# A nanobody against ribonuclease VapC

An aspartate near the end of a helix stands out among the mostly small, uncharged residues of this site on ribonuclease VapC. The binder is a nanobody, numbered sequentially along its chain rather than by an antibody scheme. All structures and binding outcomes here are computed predictions, not measurements.

Target: MIIDTSAIMAIINDEPEADAFATLVAGSAVTRISAATLVETSIVIDRSLPPGTHERLDALLDGSAIEVEAVTAEHAHLARTAHRRYGRGSGHAARLNFGDCFSYALAKATGEPLLYKGDDFGHTDIRSALE

Starting nanobody: QVQLVESGGGSVQAGGSLRLSCAASGVTFDFPKMGWFRQAPGKQREFVAAIFVKGGLTYYADSVKGRFTITRDNAKNTMYLQMDSLKPEDTAVYYCNAKSNVGIYRSENYWGQGTQVTVSS

Folding the sequences together gives this model.
């Protein structure tokens, strides 16, 4: 299972979806995040959230033993293709931003479902971990 | 080398109870997460329950909520699954799973050999 920033933020901020997402993470033998997605998550915390939020992120990563995947040339190719097809300004309903494209790329490269919050990835060919 | 050994499987009539145990042994015992999975004949392996060492947080598949209870004895490195109100649909091989952090952002999964649980109508 691949995890996006939106799902991580839902868990660590105790949003309404937190219990359902935490249950899916707990029930997954392997949960992976792109290194690019991890950096995006850290920047979102720095910009907009209390400093203690980093400790909650670290606790989730360590406690759930989430694996961080390096960004490869294949991932870069897939992310670039995804932005051209689904990105902001493409006219597509998905409207993927920079970070979304790396979550997309990792899910596409592995064939694994993606855990996310919101509607943007639902307009792509990526399978949802909720379904 | 890390080894997980399940015990407590067997046959029981519907409505009965069983308690599974999973003992961890080896040179590394730092498992932030342990859990149970099950696989019925001809089906994919499915999640049953998980327990985290910190906070003692537990999570259950919807199909077992209220009937199954996962606990952990950290001093013995042993995890338990109490299974009450058993149904024929609970018939499966039950696998113990443990995850260990083995480096920065890296983990390993360990699996037991499985123990058979059979629930007769």
């Amino acid at each position: 299972m691949i995890i996006d920033t939106s799902a991580i933020m839902a868990i660590i901020n105790d949003e309404p979806e937190a219990d359902a997402f935490a249950t899916l993470v707990a029930g997954s033998a392997v949960t992976r995040i792109s290194a690019a997605t991890l950096v995006e998550t850290s920047i979102v915390i720095d910009r907009s959230l209390p400093p203690g939020t980093h400790e909650r992120l670290d606790a989730l990563l360590d406690g759930s033993a989430i694996e961080v995947e390096a960004v490869t040339a294949e991932h870069a190719h897939l992310a670039r293709t995804a932005h051209r097809r689904y990105g902001r300004g493409s006219g597509h309903a998905a409207r993927l931003n920079f970070g979304d494209c790396f979550s997309y790329a990792l899910a596409k490269a592995t064939g694994e479902p993606l855990l996310y919050k919101g509607d943007d990835f639902g307009h792509t060919d990526i399978r949802s971990a909720l379904e | 080398q890390v080894q997980l050994v399940e015990s407590g499987g067997g046959s029981v009539q519907a409505g009965g109870s069983l308690r599974l145990s999973c003992a961890a042994s080896g040179v590394t015992f730092d498992f932030p997460k342990m859990g149970w999975f099950r696989q019925a004949p001809g089906k994919q392996r499915e999640f049953v329950a998980a327990i985290f060492v910190k906070g003692g947080l537990t999570y259950y598949a919807d199909s077992v909520k209220g009937r199954f209870t996962i606990t952990r004895d950290n001093a013995k490195n042993t995890m338990y699954l109490q299974m009450d109100s058993l149904k024929p649909e609970d018939t499966a091989v039950y696998y113990c799973n443990a995850k260990s952090n083995v480096g920065i952002y890296r983990s390993e999964n360990y699996w037991g050999q499985g123990t058979q649980v059979t629930v007769s109508s």

## The two helices

Q: The binder's Asn101, in CDR3, hydrogen-bonds to the backbone of the target's Asp62. Would a candidate with tryptophan in place of Asn101 outbind the starting design?

A: Probably not; they are predicted to be even. Tryptophan hydrogen-bonds to Asp62 and packs against it and the target's Ala65, but contacts lost by the binder's Ser107 and Trp111 may offset this.

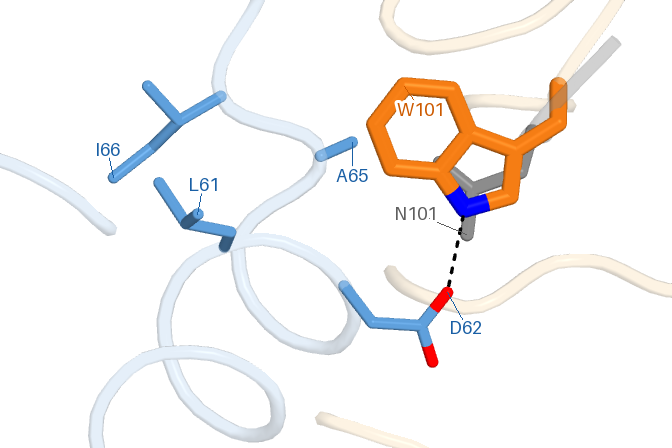
Tryptophan (orange) in place of Asn101 (gray), with the target's Asp62 and Ala65 in blue. These views use one predicted model apiece and draw its polar contacts as dashes; the description keeps to bonds found in a majority of the models.

Q: The binder's Tyr59, in CDR2, rests on the target's helical Ala22, Thr23 and Ala26. What is serine in place of Tyr59 likely to do to binding?

A: Likely diminish it greatly. Serine only grazes Thr23 and Ala26, and seems too small to cover this helix face.

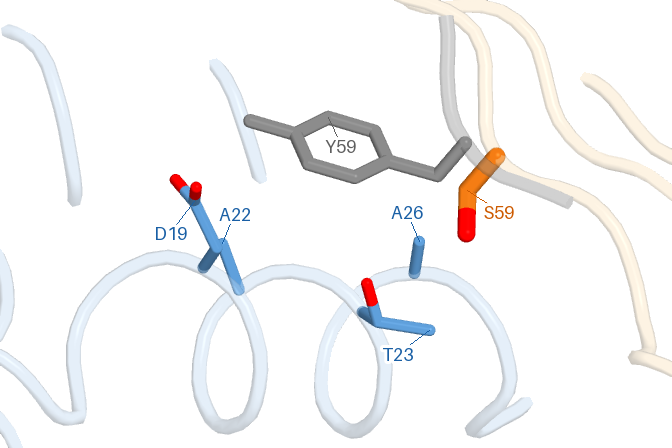
Serine in place of Tyr59, by the target's Ala22, Thr23 and Ala26.

Q: With glycine in place of Asn101, the binder's link to the target's Asp62, is binding tighter or looser?

A: Far looser, by prediction. Glycine makes no lasting contact. Both asparagine and tryptophan reach Asp62, so that link probably matters, though glycine may also loosen the loop.

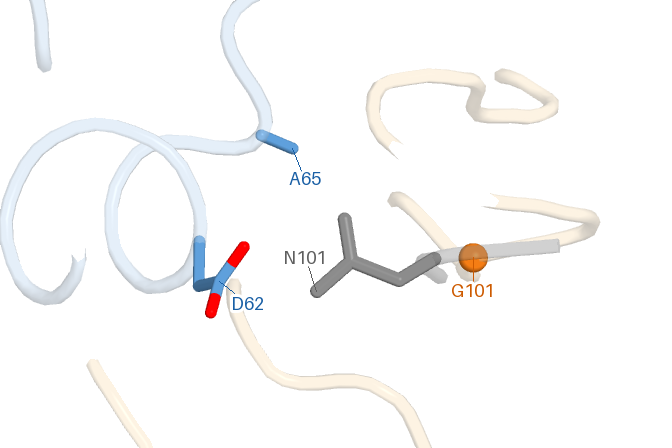
Glycine in place of Asn101, near the target's Asp62 and Ala65.

Q: The binder's Lys99 hydrogen-bonds to the target's Ala29 backbone and touches Ala65. Would leucine in place of Lys99, tryptophan in place of the helix-covering Tyr59 and valine in place of the Asp62-bonding Asn101 together beat the best design so far?

A: Probably not; predicted binding falls far short. No reliable pose emerges, and no single mutation can be blamed.

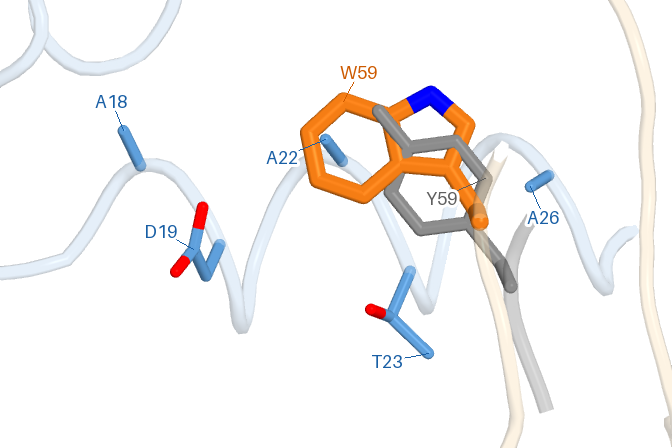
Tryptophan in place of Tyr59, by the target's Ala22, Thr23 and Ala26.

## The strand edge, the helix face and CDR1

Q: The binder's Tyr105, in CDR3, lies against the target's Leu38 and Val68 and pairs backbones with Val68. What is tryptophan in place of Tyr105 likely to do to binding?

A: Likely nothing. The larger ring keeps these contacts and also reaches the target's Leu61. This hydrophobic patch apparently accepts either aromatic.

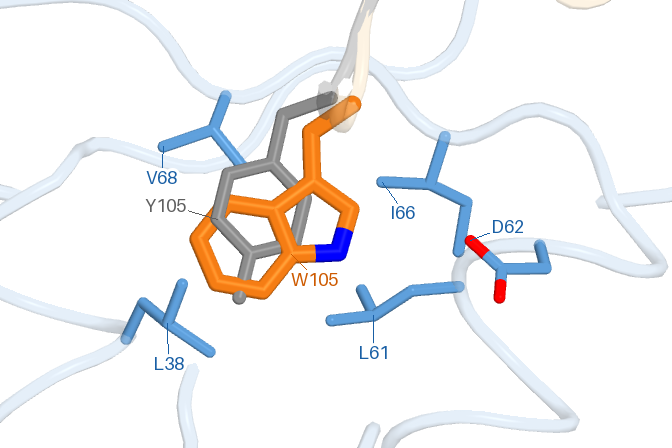
Tryptophan in place of Tyr105, by the target's Leu38, Leu61 and Val68.

Q: Does phenylalanine in place of the binder's Tyr59, which covers the target's Ala22, Thr23 and Ala26, tighten or loosen binding?

A: Neither, by prediction. Phenylalanine covers the same residues. Together with the serine result, this suggests that the ring matters and the hydroxyl is dispensable.

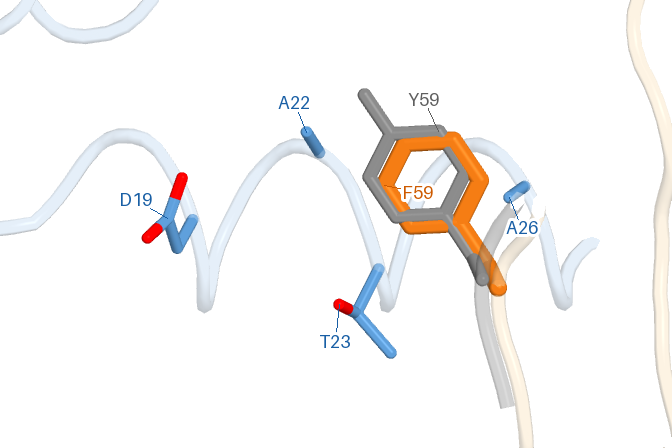
Phenylalanine in place of Tyr59, by the target's Ala22, Thr23 and Ala26.

Q: The binder's Met34, in CDR1, has no stable contact with the target. Would glutamate in place of Met34 beat the best design so far?

A: Probably not; they are expected to be even. Glutamate also stays clear of the target, which says little about how the fold tolerates the charge.

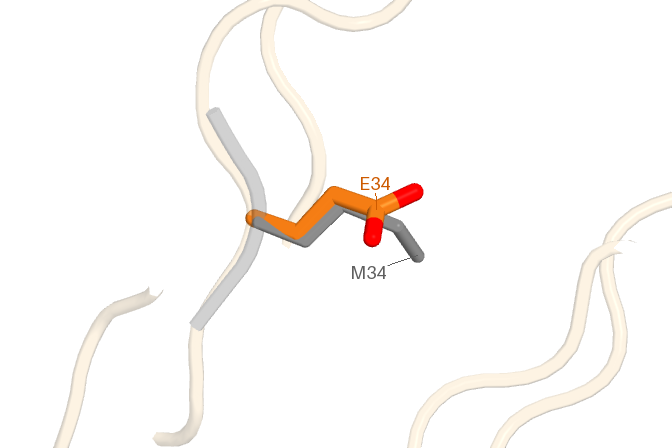
Glutamate in place of Met34, with no target residue close enough to draw.

## CDR2 and its surroundings

Q: The binder's Phe52 sits against the target's Ala26, Gly63 and Ser64. What is histidine in place of Phe52 likely to do to binding?

A: Likely enhance it, making this the best design so far. Histidine leaves Ala26, stays against Gly63 and Ser64, and hydrogen-bonds to the Gly63 backbone. The binder's Lys33 now reaches Ser64, although some nearby packing is lost. A smaller, polar ring may suit the exposed backbone at this helix end.

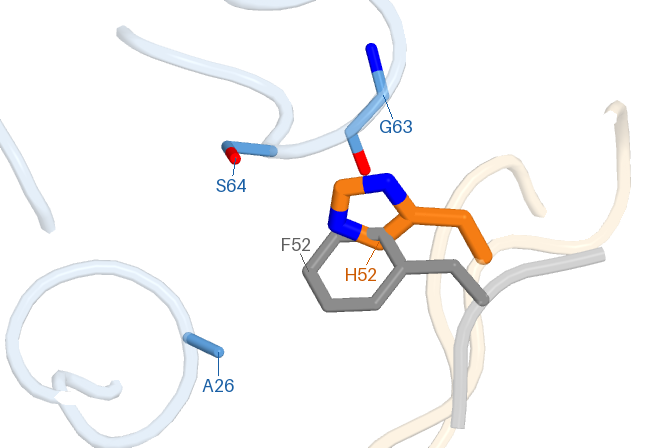
Histidine in place of Phe52, by the target's Ala26, Gly63 and Ser64.

Q: The binder's Ala50 now just brushes the target's Ala26. Does serine in place of Ala50 tighten or loosen binding?

A: It is predicted to loosen it. Serine also only brushes Ala26, and the binder's His52 stops packing on the target's Gly63. A hydroxyl may be unwelcome in this nonpolar spot.

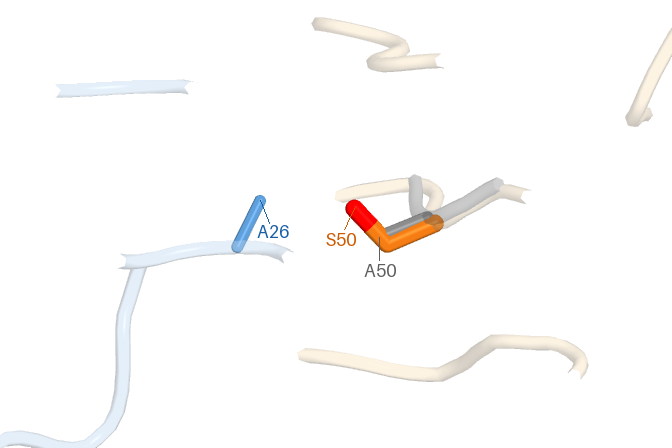
Serine in place of Ala50, near the target's Ala26.

Q: The binder's His52 bonds to the target's Gly63, Lys99 bonds to Ala29, and Arg106 grazes Glu67. Would phenylalanine in place of His52, glutamine in place of Lys99 and lysine in place of Arg106 beat the best design so far?

A: Probably not; predicted binding falls short. Glutamine keeps Lys99's contacts, and Lys106 grazes the target's Val68. Undoing the earlier histidine gain is a plausible cause, but is not isolated here.

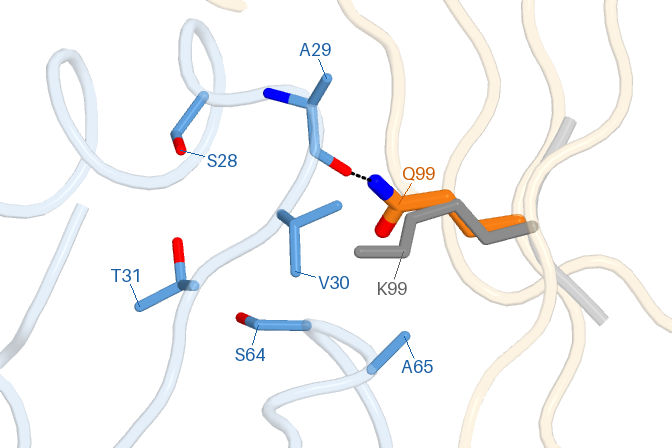
Glutamine in place of Lys99, by the target's Ala29 and Ala65.

Q: What is leucine in place of the binder's His52, which contacts the target's Gly63 and Ser64, likely to do to binding?

A: Likely nothing. Leucine hardly reaches Gly63, but the binder's Pro32 regains that residue and Tyr59 regains the target's Thr23. Histidine's hydrogen bond thus seems replaceable, and being smaller than phenylalanine may matter too. His52 stays.

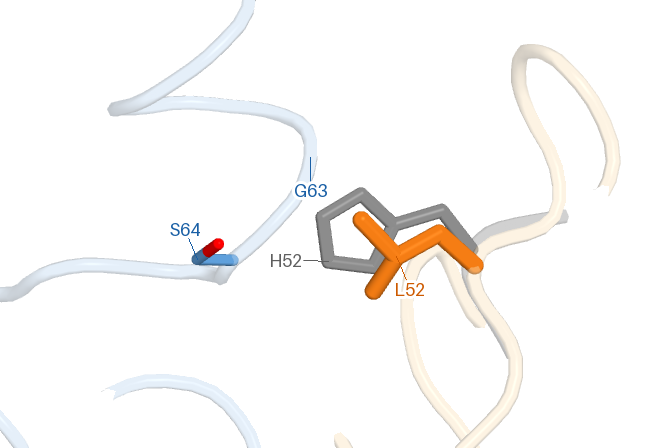
Leucine in place of His52, near the target's Gly63 and Ser64.

## CDR3 and the neighbouring loops

Q: The binder's Asn109 hydrogen-bonds to the backbone of Ala29, in a target loop. Does serine in place of Asn109 tighten or loosen binding?

A: Neither, by prediction. Serine loses the contact, while the binder's Asn101 gains a hydrogen bond to the target's Asp62 that may compensate.

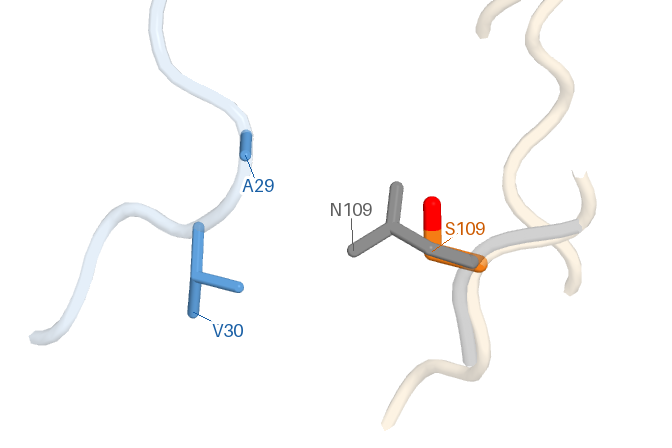
Serine in place of Asn109, near the target's Ala29 and Val30.

Q: Would leucine in place of His52, glycine in place of Arg106 and serine in place of Asn109 beat the best design so far? The old residues meet the target's Gly63, Glu67 and Ala29, respectively.

A: Probably not; predicted binding falls far short. Leu52 packs on Gly63, Gly106 grazes Glu67, and Ser109 loses contact. The leucine and serine were each tolerated alone, so either their costs accumulate or glycine makes CDR3 too flexible.

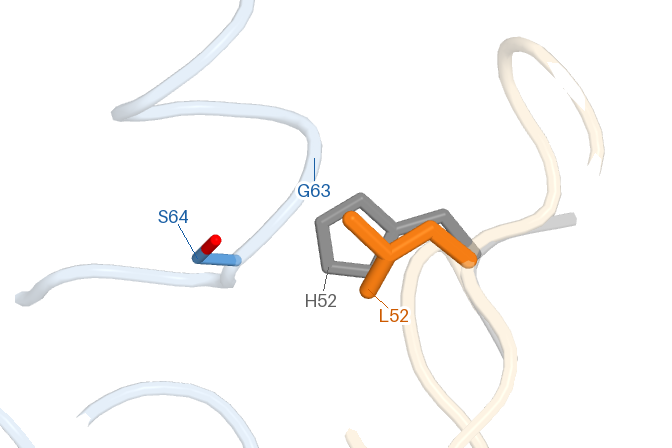
Leucine in place of His52, by the target's Gly63 and Ser64.

Q: The binder's Pro32 skims the target's Asp62, Gly63 and Ala65, while Lys99 holds Ala29 and Tyr105 holds Val68. What are alanine in place of Pro32, proline in place of Lys99 and asparagine in place of Tyr105 likely to do to binding?

A: Likely diminish it greatly. No trustworthy pose is found. Proline could distort CDR3, and asparagine lacks a ring for the hydrophobic patch, but their effects cannot be separated.

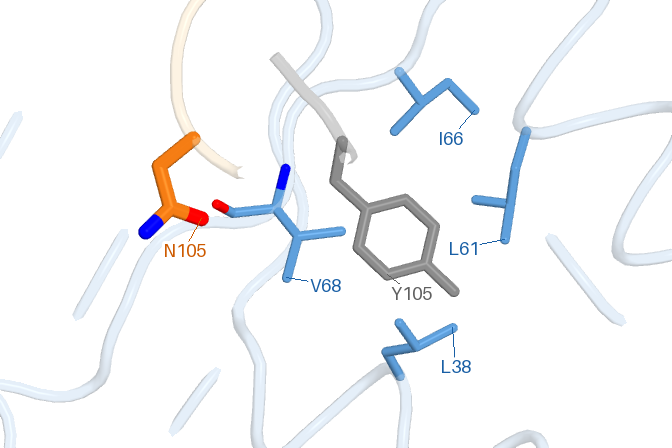
Asparagine in place of Tyr105, laid onto the earlier design's pose by the target's Leu38 and Val68.

Q: The binder's Pro32 skims the target around Gly63, Gly55 makes no lasting contact, and Lys99 meets Ala29 and Ala65. Do alanine in place of Pro32, serine in place of Gly55 and alanine in place of Lys99 tighten or loosen binding?

A: They are predicted to tighten it, and all three are carried forward. Ala32 and Ala99 touch only lightly, and Ser55 stays clear. Elsewhere, the binder's Phe37 gains the target's Ala29, Ala50 regains Ala26, and His52 hydrogen-bonds to Ser64. Less bulk may let the surfaces settle together, though no one mutation earns the credit.

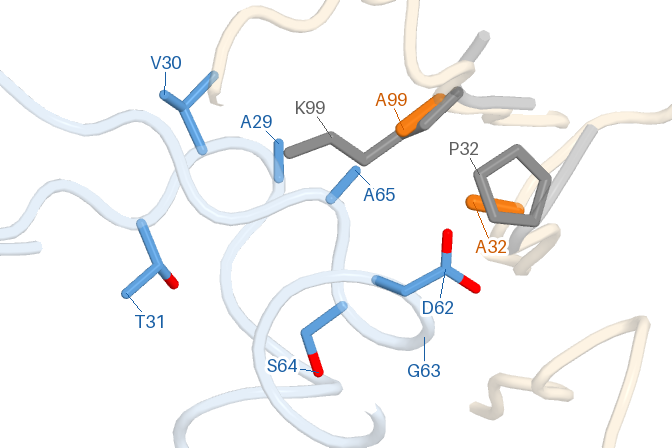
Alanine in place of Lys99 and of Pro32, near the target's Ala29, Gly63 and Ala65.

## The base of CDR3

Q: The binder's Asn97 just brushes the target's Ala29. Would valine in place of Asn97 beat the best design so far?

A: Probably not; predicted binding falls far short. No reliable pose emerges, and so slight an original contact does not explain the loss.

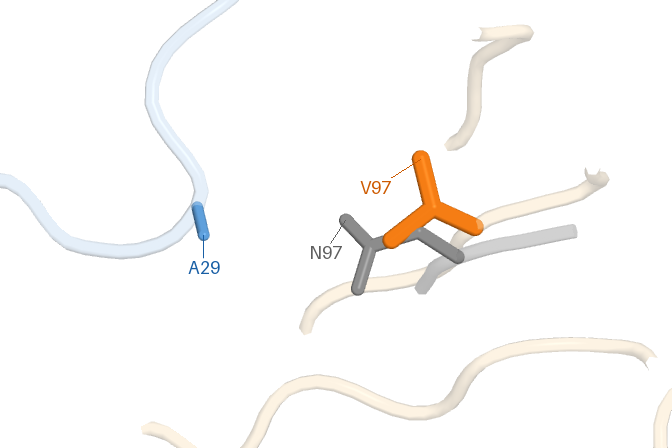
Valine in place of Asn97, near the target's Ala29.

Q: What is phenylalanine in place of the binder's Asn97, at the fringe of the target's Ala29, likely to do to binding?

A: Likely nothing. The ring packs on Ala29, while the binder's Phe37 loses that contact. Valine's problem may therefore be its branching near the backbone rather than its nonpolar character.

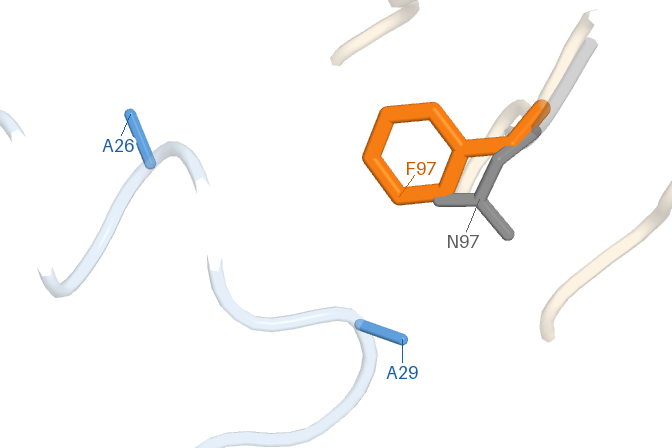
Phenylalanine in place of Asn97, by the target's Ala26 and Ala29.

## What this target wants

The best design overall has alanine in place of Pro32, histidine in place of Phe52, serine in place of Gly55 and alanine in place of Lys99. It is predicted to bind far better than the start.

Final nanobody: QVQLVESGGGSVQAGGSLRLSCAASGVTFDFAKMGWFRQAPGKQREFVAAIHVKSGLTYYADSVKGRFTITRDNAKNTMYLQMDSLKPEDTAVYYCNAASNVGIYRSENYWGQGTQVTVSS

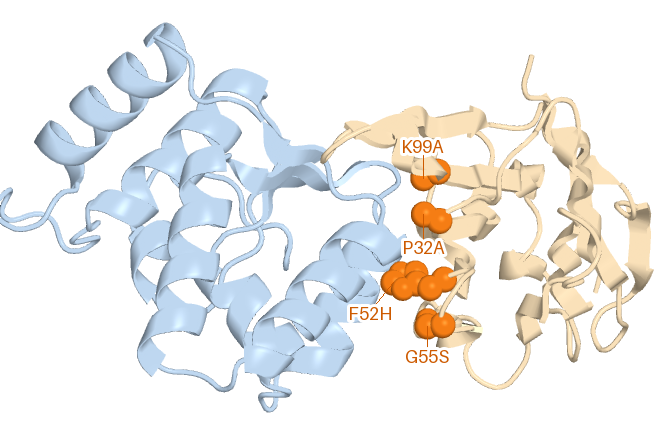
The final complex, with the target pale blue, the binder pale orange and the mutated side chains as orange spheres.

The predictions favor an aromatic ring at binder position 59, over the target's Ala22 and Ala26, and tyrosine or tryptophan at 105, against the target's Leu38 and Val68. Position 101 needs a side chain able to hydrogen-bond to the target's Asp62. At 52, histidine suits the target's Gly63 and Ser64 better than phenylalanine, and leucine does about as well. Alanines at 32 and 99 with serine at 55 are favored as a set. The binder's Lys33, Phe37, Phe47 and Ser107 also carry the modelled interface, but were never varied.

The predictions argue against serine at 50 or 59, glycine at 101 and valine at 97, and against assuming that mutations tolerated singly will be tolerated in combination.